Q: The target is ferrous iron transport protein A from unclassified Rhodospirillales: MPISQEHIIAGRSYRTAANELREVSAIEQDEVVYHSLFPGAAGLMVRTHAKRVALIRFAAEAQTEVERPLHGAGRAPA

The starting minibinder is: SFETRALMRKIRAALSRIERAGRISPQDIDDLVDQLFELQRLAAAASPEAMREFERIRDRFHAVVARFRNQ

The two are predicted to dock like this:
Amino acid sequence: MPISQEHIIAGRSYRTAANELREVSAIEQDEVVYHSLFPGAAGLMVRTHAKRVALIRFAAEAQTEVERPLHGAGRAPA
Amino acid sequence: SFETRALMRKIRAALSRIERAGRISPQDIDDLVDQLFELQRLAAAASPEAMREFERIRDRFHAVVARFRNQ
């Protein structure tokens, strides 16, 4: 199901069709500021530098919202 | 698949160069993250063996970032 622009909210994470995990840090006018998050074992994450994209494009690329993951806690099940 | 193995070789070569240089740039991280997401997708479609190889490369990448990003 496509995600509408109004559903893109700062602090939330989304998965793209390319399986990329994106965490939104801000929405500024019609742009989304986000980081790609690359997960490893035991909840490890590598976060890219901030990227910007038009809100309409971000929403078009997003496929699903990912519920709030535990950051850096290492408590997620394997 | 041939594409999966070619991407694994490319990523492994990049990791080896970074390890020998003893530093990783922000551009290296961004490029490798893009390639690793693509590799994950290709490996998942290929075989359980390809997924195990992906997981080893993933773990190596995280170790390299943890070690060298503070430079």

A: Every structure and binding effect here is a prediction from modelling, not a measurement.

Q: Is F37N/H62F an upgrade?

A: No, a large predicted downgrade. The binder's Phe37, on helix 2, lies against target Asn19, Glu20 and Leu37 through Pro39. Its His62, on helix 3, touches target Phe38 through Gly40 and Leu44 through Val46, and hydrogen-bonds to the Gly40 backbone. The candidate has no reliable placement. Losing a broad ring at 37 or the hydrogen bond at 62 could be responsible.

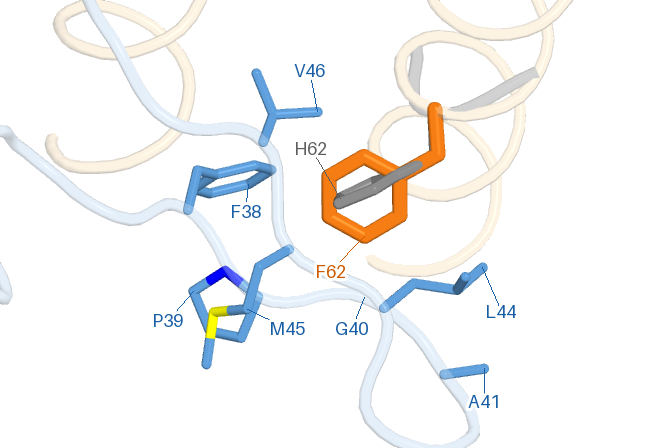
H62F overlaid on the earlier pose near target Phe38, Gly40 and Val46, with the old side chain gray, the new one orange and target residues blue. Dashes in these pictures mark polar contacts in a single prediction; some don't hold up in repeat predictions, and the text doesn't count them.

Q: For A14V/F37W, indicate the direction of any change in binding.

A: Upward: predicted binding improves, and this becomes the reference. Binder Trp37 keeps the phenylalanine's contacts, reaches target Leu21 and hydrogen-bonds to target Ser36. Binder Asp30 also gains a hydrogen bond to the target's His49 backbone. Position 14, on helix 1, makes no lasting contact before or after, so the larger ring with its NH donor is the likelier cause, though it is not tested alone.

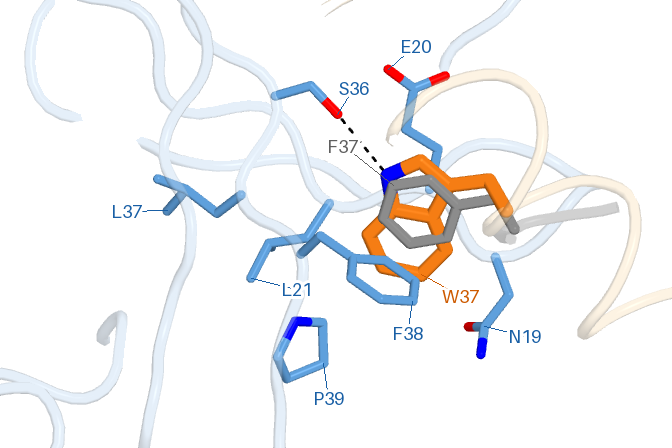
F37W beside target Leu21, Ser36 and Phe38.

Q: Is V33E/R41N/F54I enhancing, neutral or detrimental for affinity?

A: Strongly detrimental in the model, with no dependable docking. In the reference, binder Val33 and Phe54 both touch target Phe38, Val33 also meets Thr48, and binder Arg41 rests on Ala18. Burying a charged glutamate beside Phe38 is plausibly costly, but the other substitutions may contribute.

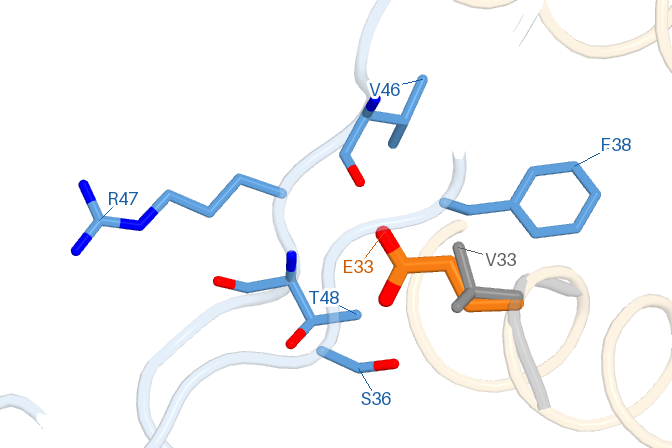
V33E overlaid on the earlier pose near target Phe38 and Thr48.

Q: Which direction does binding move with A13S/H62F?

A: Upward, by prediction, making this the reference. Binder Phe62 gives up the hydrogen bond to target Gly40 but keeps the histidine's packing partners and adds Met45, while binder Phe61 loses touch with Phe38. Position 13 stays off the interface. A nonpolar ring seems to suit this largely hydrophobic patch, which casts suspicion on F37N in the first candidate, although the backgrounds differ.

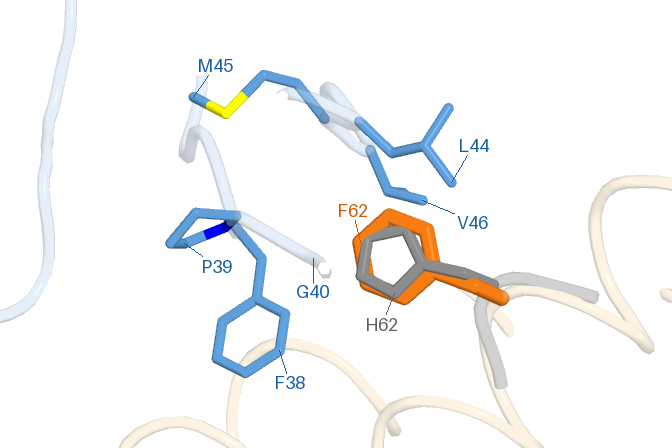
H62F among target Phe38, Leu44, Met45 and Val46.

Q: Is R41F/F61S bad news for binding?

A: Yes, predicted binding suffers badly. Binder Phe41 touches target Ala18 just as the arginine does, but Ser61 loses the phenylalanine's contact with target Val46. New contacts from binder Val33 to Ser36 and Val46, and from Trp37 to the Leu37 backbone, evidently do not compensate. Removing the ring at 61 is the likelier problem.

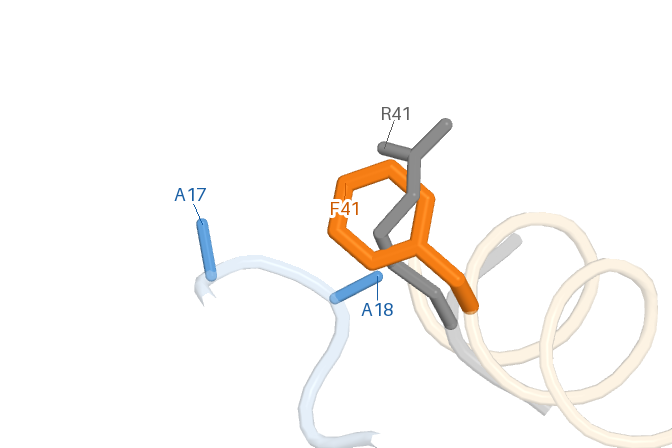
R41F next to target Ala17 and Ala18.

Q: Is P26S/R58E an upgrade?

A: No, a steep predicted downgrade, and the binder docks differently. Its position 26 moves from target His49 to Gly40. Position 58 leaves target Phe38, with the glutamate hydrogen-bonding to His49 and forming a salt bridge with Lys51. The charge reversal may favor this other arrangement, whose attractive individual contacts do not make a better interface.

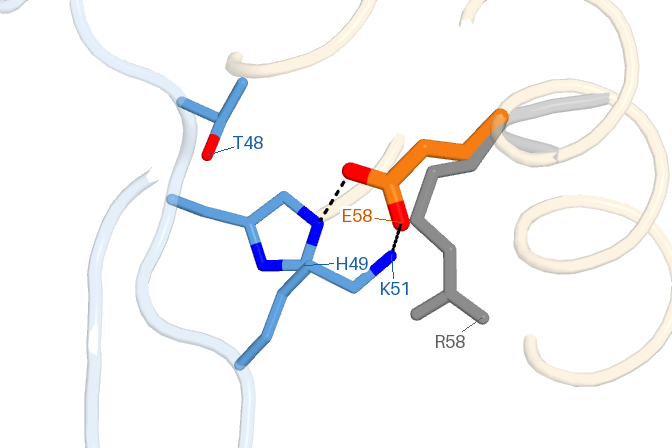
R58E near target Thr48, His49 and Lys51, with the old binder overlaid on the new pose.

Q: For D30P/V33S, which way does binding change, if at all?

A: Downward: predicted binding deteriorates sharply, leaving no trustworthy placement. The reference's Asp30 hydrogen-bonds to target His49 and touches Thr48 and Lys51. Proline cannot reproduce that side-chain bond and may distort helix 2, while serine at 33 offers target Phe38 less nonpolar surface than valine.

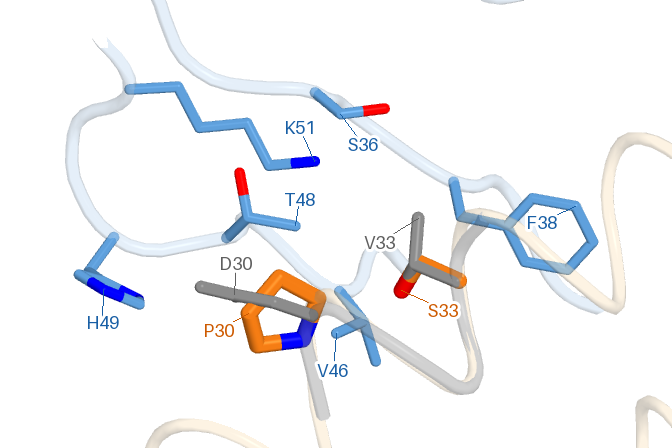
D30P/V33S overlaid on the earlier pose near target Phe38, Thr48 and His49.

Q: How would you classify the effect of W37F/R69W on affinity?

A: Highly detrimental, as modelled, with the complex left uncertain. Phenylalanine at binder position 37 cannot hydrogen-bond to target Ser36, and tryptophan at 69 removes an arginine that hydrogen-bonds to the target's Arg47 backbone. The starting design docks with Phe37, so that reversal alone may not explain the collapse.

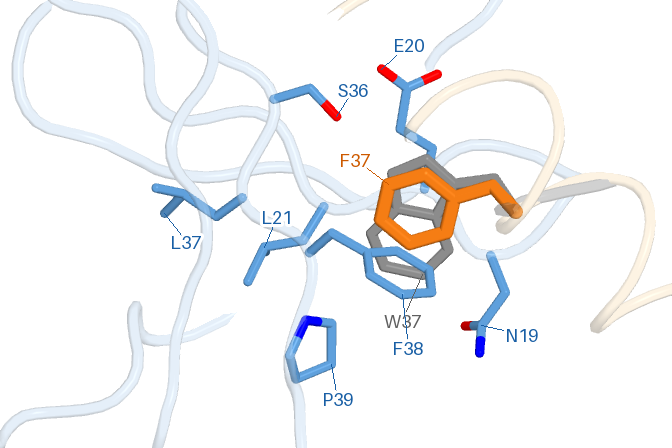
W37F overlaid on the earlier pose near target Leu21, Ser36 and Phe38.

Q: Where does binding go with F54M/F62W?

A: Far downward in the prediction, without a convincing docked structure. Binder Phe54 and Phe62 both contact target Phe38. Methionine trades one ring for a flexible chain, and tryptophan may be too bulky where Phe62 fits against target Gly40 and Val46. Their effects cannot be separated.

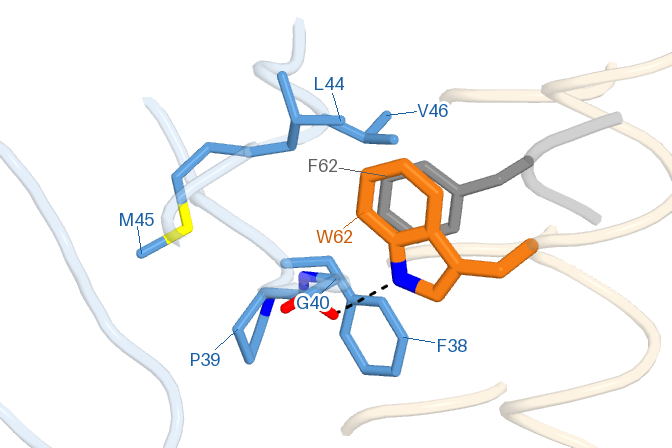
F62W beside target Phe38, Gly40 and Val46.

Q: Does D30Q/D34W spell trouble for binding?

A: Yes, serious predicted trouble, and no clear binding mode. Binder Asp34 forms a salt bridge with target Lys51, despite lying near the like-charged Glu20. Tryptophan removes that pairing, and glutamine lengthens and neutralizes the Asp30 side chain that engages target His49. This polar edge may need short acidic residues.

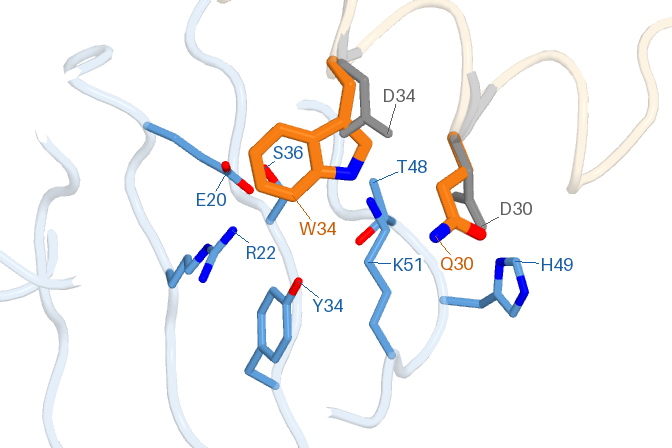
D30Q/D34W overlaid on the earlier pose near target Glu20, His49 and Lys51.

Q: Is D30S/D34E/W37K an upgrade?

A: No, a major computed downgrade, with docking unresolved. Glutamate preserves the charge at binder position 34, but serine shortens the reach from 30 toward target His49. Lysine at 37 puts a flexible, charged chain where a ring covers target Leu21, Phe38 and Pro39, probably a poor exchange.

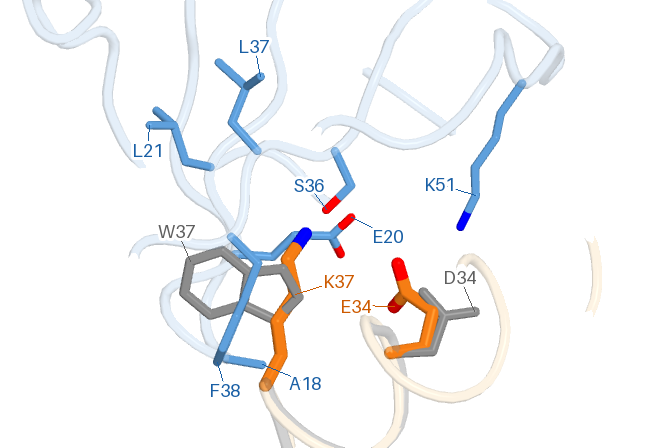
W37K and D34E overlaid on the earlier pose near target Glu20, Phe38 and Lys51.

Q: In which direction, if any, does V33L/D34I shift binding?

A: Downward: modelled binding deteriorates greatly, and no placement is credible. Binder Leu33 remains nonpolar but may crowd the space valine occupies between target Phe38 and Thr48. Ile34 cannot pair with target Lys51. Extra hydrophobicity is apparently no help in this combination.

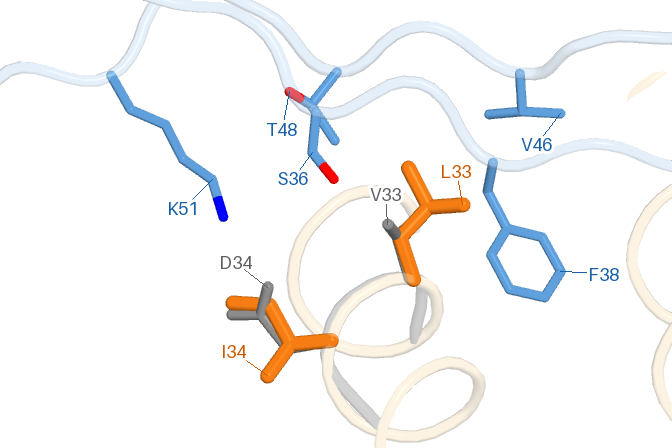
V33L/D34I overlaid on the earlier pose near target Phe38, Thr48 and Lys51.

Q: Does W37M/F62M count as enhancing, neutral or detrimental?

A: Severely detrimental to predicted affinity, with no settled complex. These binder rings make the broadest contacts, both touching target Phe38 and Pro39. Methionines are hydrophobic but lack their flat, rigid faces and the tryptophan's donor for target Ser36, so shape probably matters too.

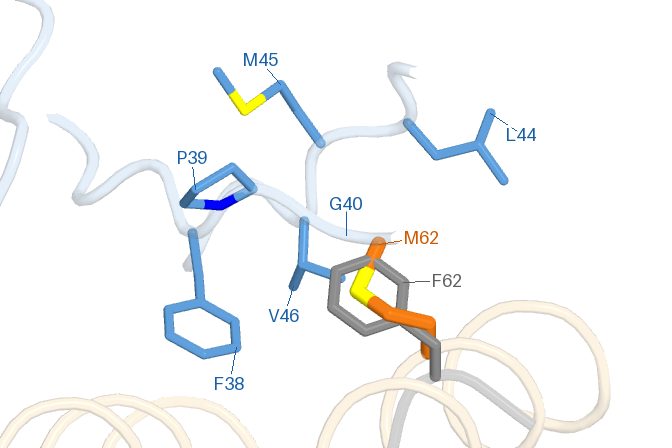
F62M near target Phe38, Pro39 and Val46.

Q: Which way does binding move with R41S/F54M/F62V?

A: Steeply downward, the model suggests, and the docking is unreliable. Binder Ser41 has less reach toward target Ala18, Met54 removes a ring beside Phe38, and Val62 is probably too small to span the patch from Phe38 to Val46. Any of these could contribute.

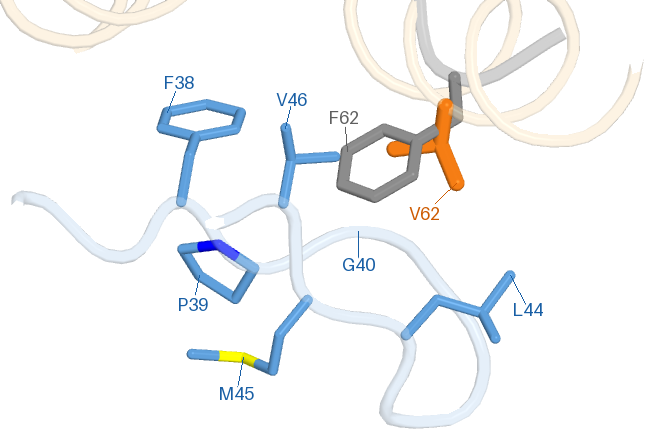
F62V near target Phe38, Leu44 and Val46.

Q: Is P26D/R41F/V65Y bad news for binding?

A: No, good news: predicted binding rises, and this becomes the reference. Binder Asp26 keeps the proline's contact with target His49 and adds a hydrogen bond. Phe41 still meets target Ala18, and Tyr65 meets Val46 as the valine does. The new bond is a plausible contributor, but no substitution is isolated. Since Phe41 is tolerated here, F61S looks more responsible for the earlier R41F/F61S loss.

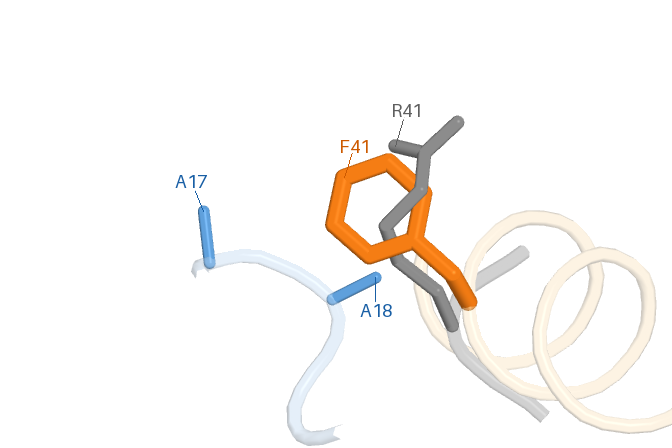
R41F beside target Ala17 and Ala18.

Q: Is D26G/D30R/R69Q an upgrade?

A: No, a heavy predicted downgrade, with no assured placement. The reference's Asp26 and Asp30 both hydrogen-bond to target His49. Glycine removes one side chain, and arginine replaces the other with a long positive one near target Lys51. Binder Arg69 has no persistent contact in this reference, so the lost aspartates are the stronger suspects.

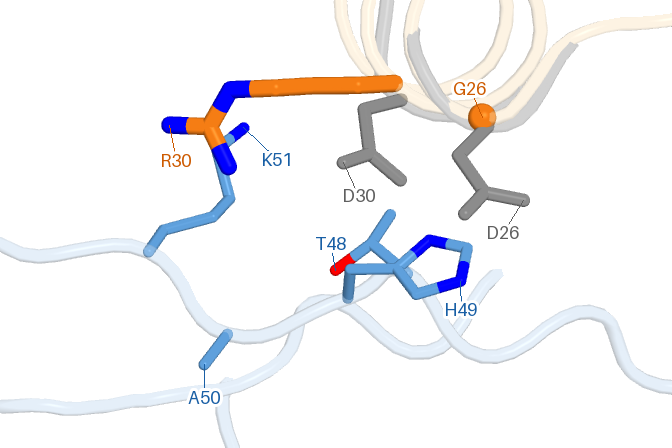
D26G and D30R overlaid on the earlier pose near target Thr48, His49 and Lys51.

Q: For D30T/L36M, indicate the direction of any change in binding.

A: Downward: computed binding deteriorates substantially. Binder Met36 maintains the leucine's contact with target Phe38. Thr30, however, only grazes target His49, losing the aspartate's hydrogen bonds there and its contact with Thr48. That points to position 30, though an effect from methionine cannot be excluded.

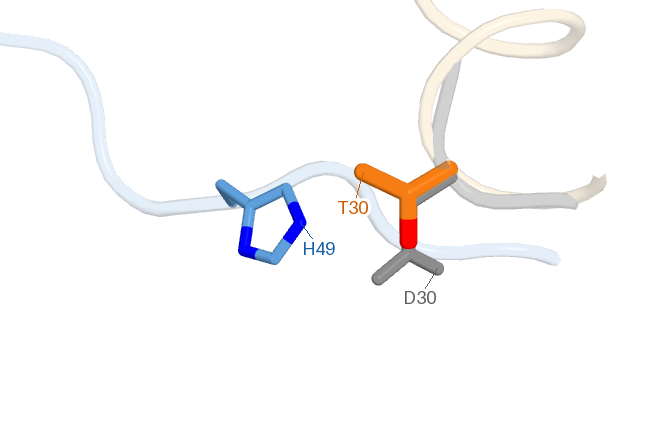
D30T near target His49, with the old binder overlaid on the new pose.

Q: Classify D31F/F54M/F61S: enhancing, neutral or detrimental?

A: Very detrimental, by prediction, and the binder finds no definite position. Its Asp31 has no regular target contact, but Phe54 touches target Phe38 and Phe61 touches Val46. Removing both rings may weaken the interface and the support for helix 3.

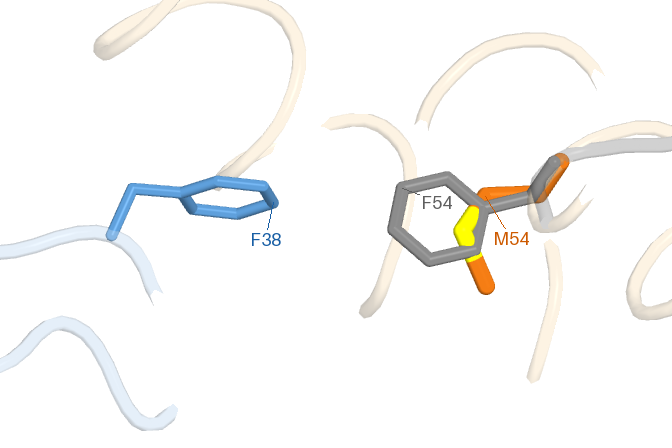
F54M overlaid on the earlier pose beside target Phe38.

Q: Which direction does binding move with T4I/D31F/F61S?

A: Sharply downward in the model, again without reliable docking. Binder Thr4 and Asp31 make no sustained target contact, leaving Phe61, against target Val46, as the only interface residue replaced. Keeping Phe54 does not rescue the design. Every candidate with F61S fares much worse, although D31F could also matter here.

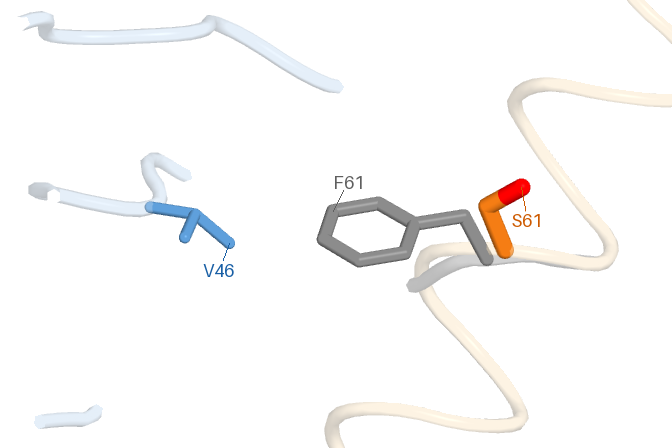
F61S overlaid on the earlier pose beside target Val46.

Q: Which design is best overall?

A: The one carrying A13S/A14V/P26D/F37W/R41F/H62F/V65Y. It is predicted to bind far better than the start, with a confidently modelled interface.

Its sequence is: SFETRALMRKIRSVLSRIERAGRISDQDIDDLVDQLWELQFLAAAASPEAMREFERIRDRFFAVYARFRNQ

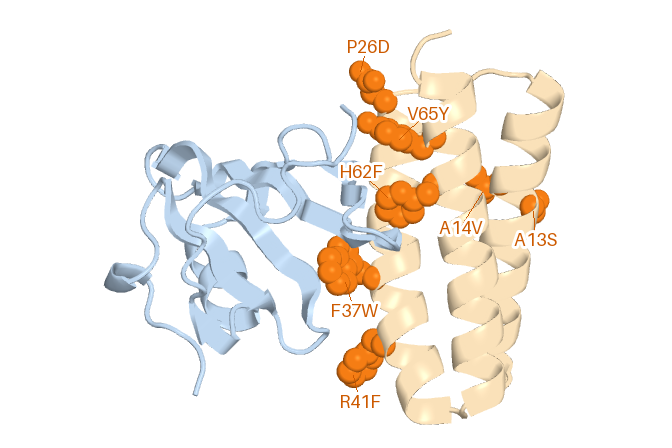
The whole final complex, with the target pale blue, the binder pale orange and side chains that differ from the start as orange spheres.

Q: What does this target want from a binder?

A: The predictions favor nonpolar cover from helices 2 and 3 over the target strands around Phe38 and Val46. Binder Trp37 and Phe62 carry the broadest contacts, with the tryptophan also hydrogen-bonding to target Ser36. Binder Val33, Leu36, Phe54 and Arg58 surround target Phe38, while Phe61 and Tyr65 cover Val46. Phe41 is accommodated beside target Ala18.

At the polar edge, they favor short acidic side chains: binder Asp26 and Asp30 for target His49, and Asp34 for Lys51.

They disfavor small or flexible replacements for the rings at binder positions 37, 54, 61 and 62, added bulk at 62, polar or larger residues at 33, charge reversal at 58, and loss of the aspartates at 30 and 34. Because substitutions always come in groups, these preferences at individual positions remain inferences.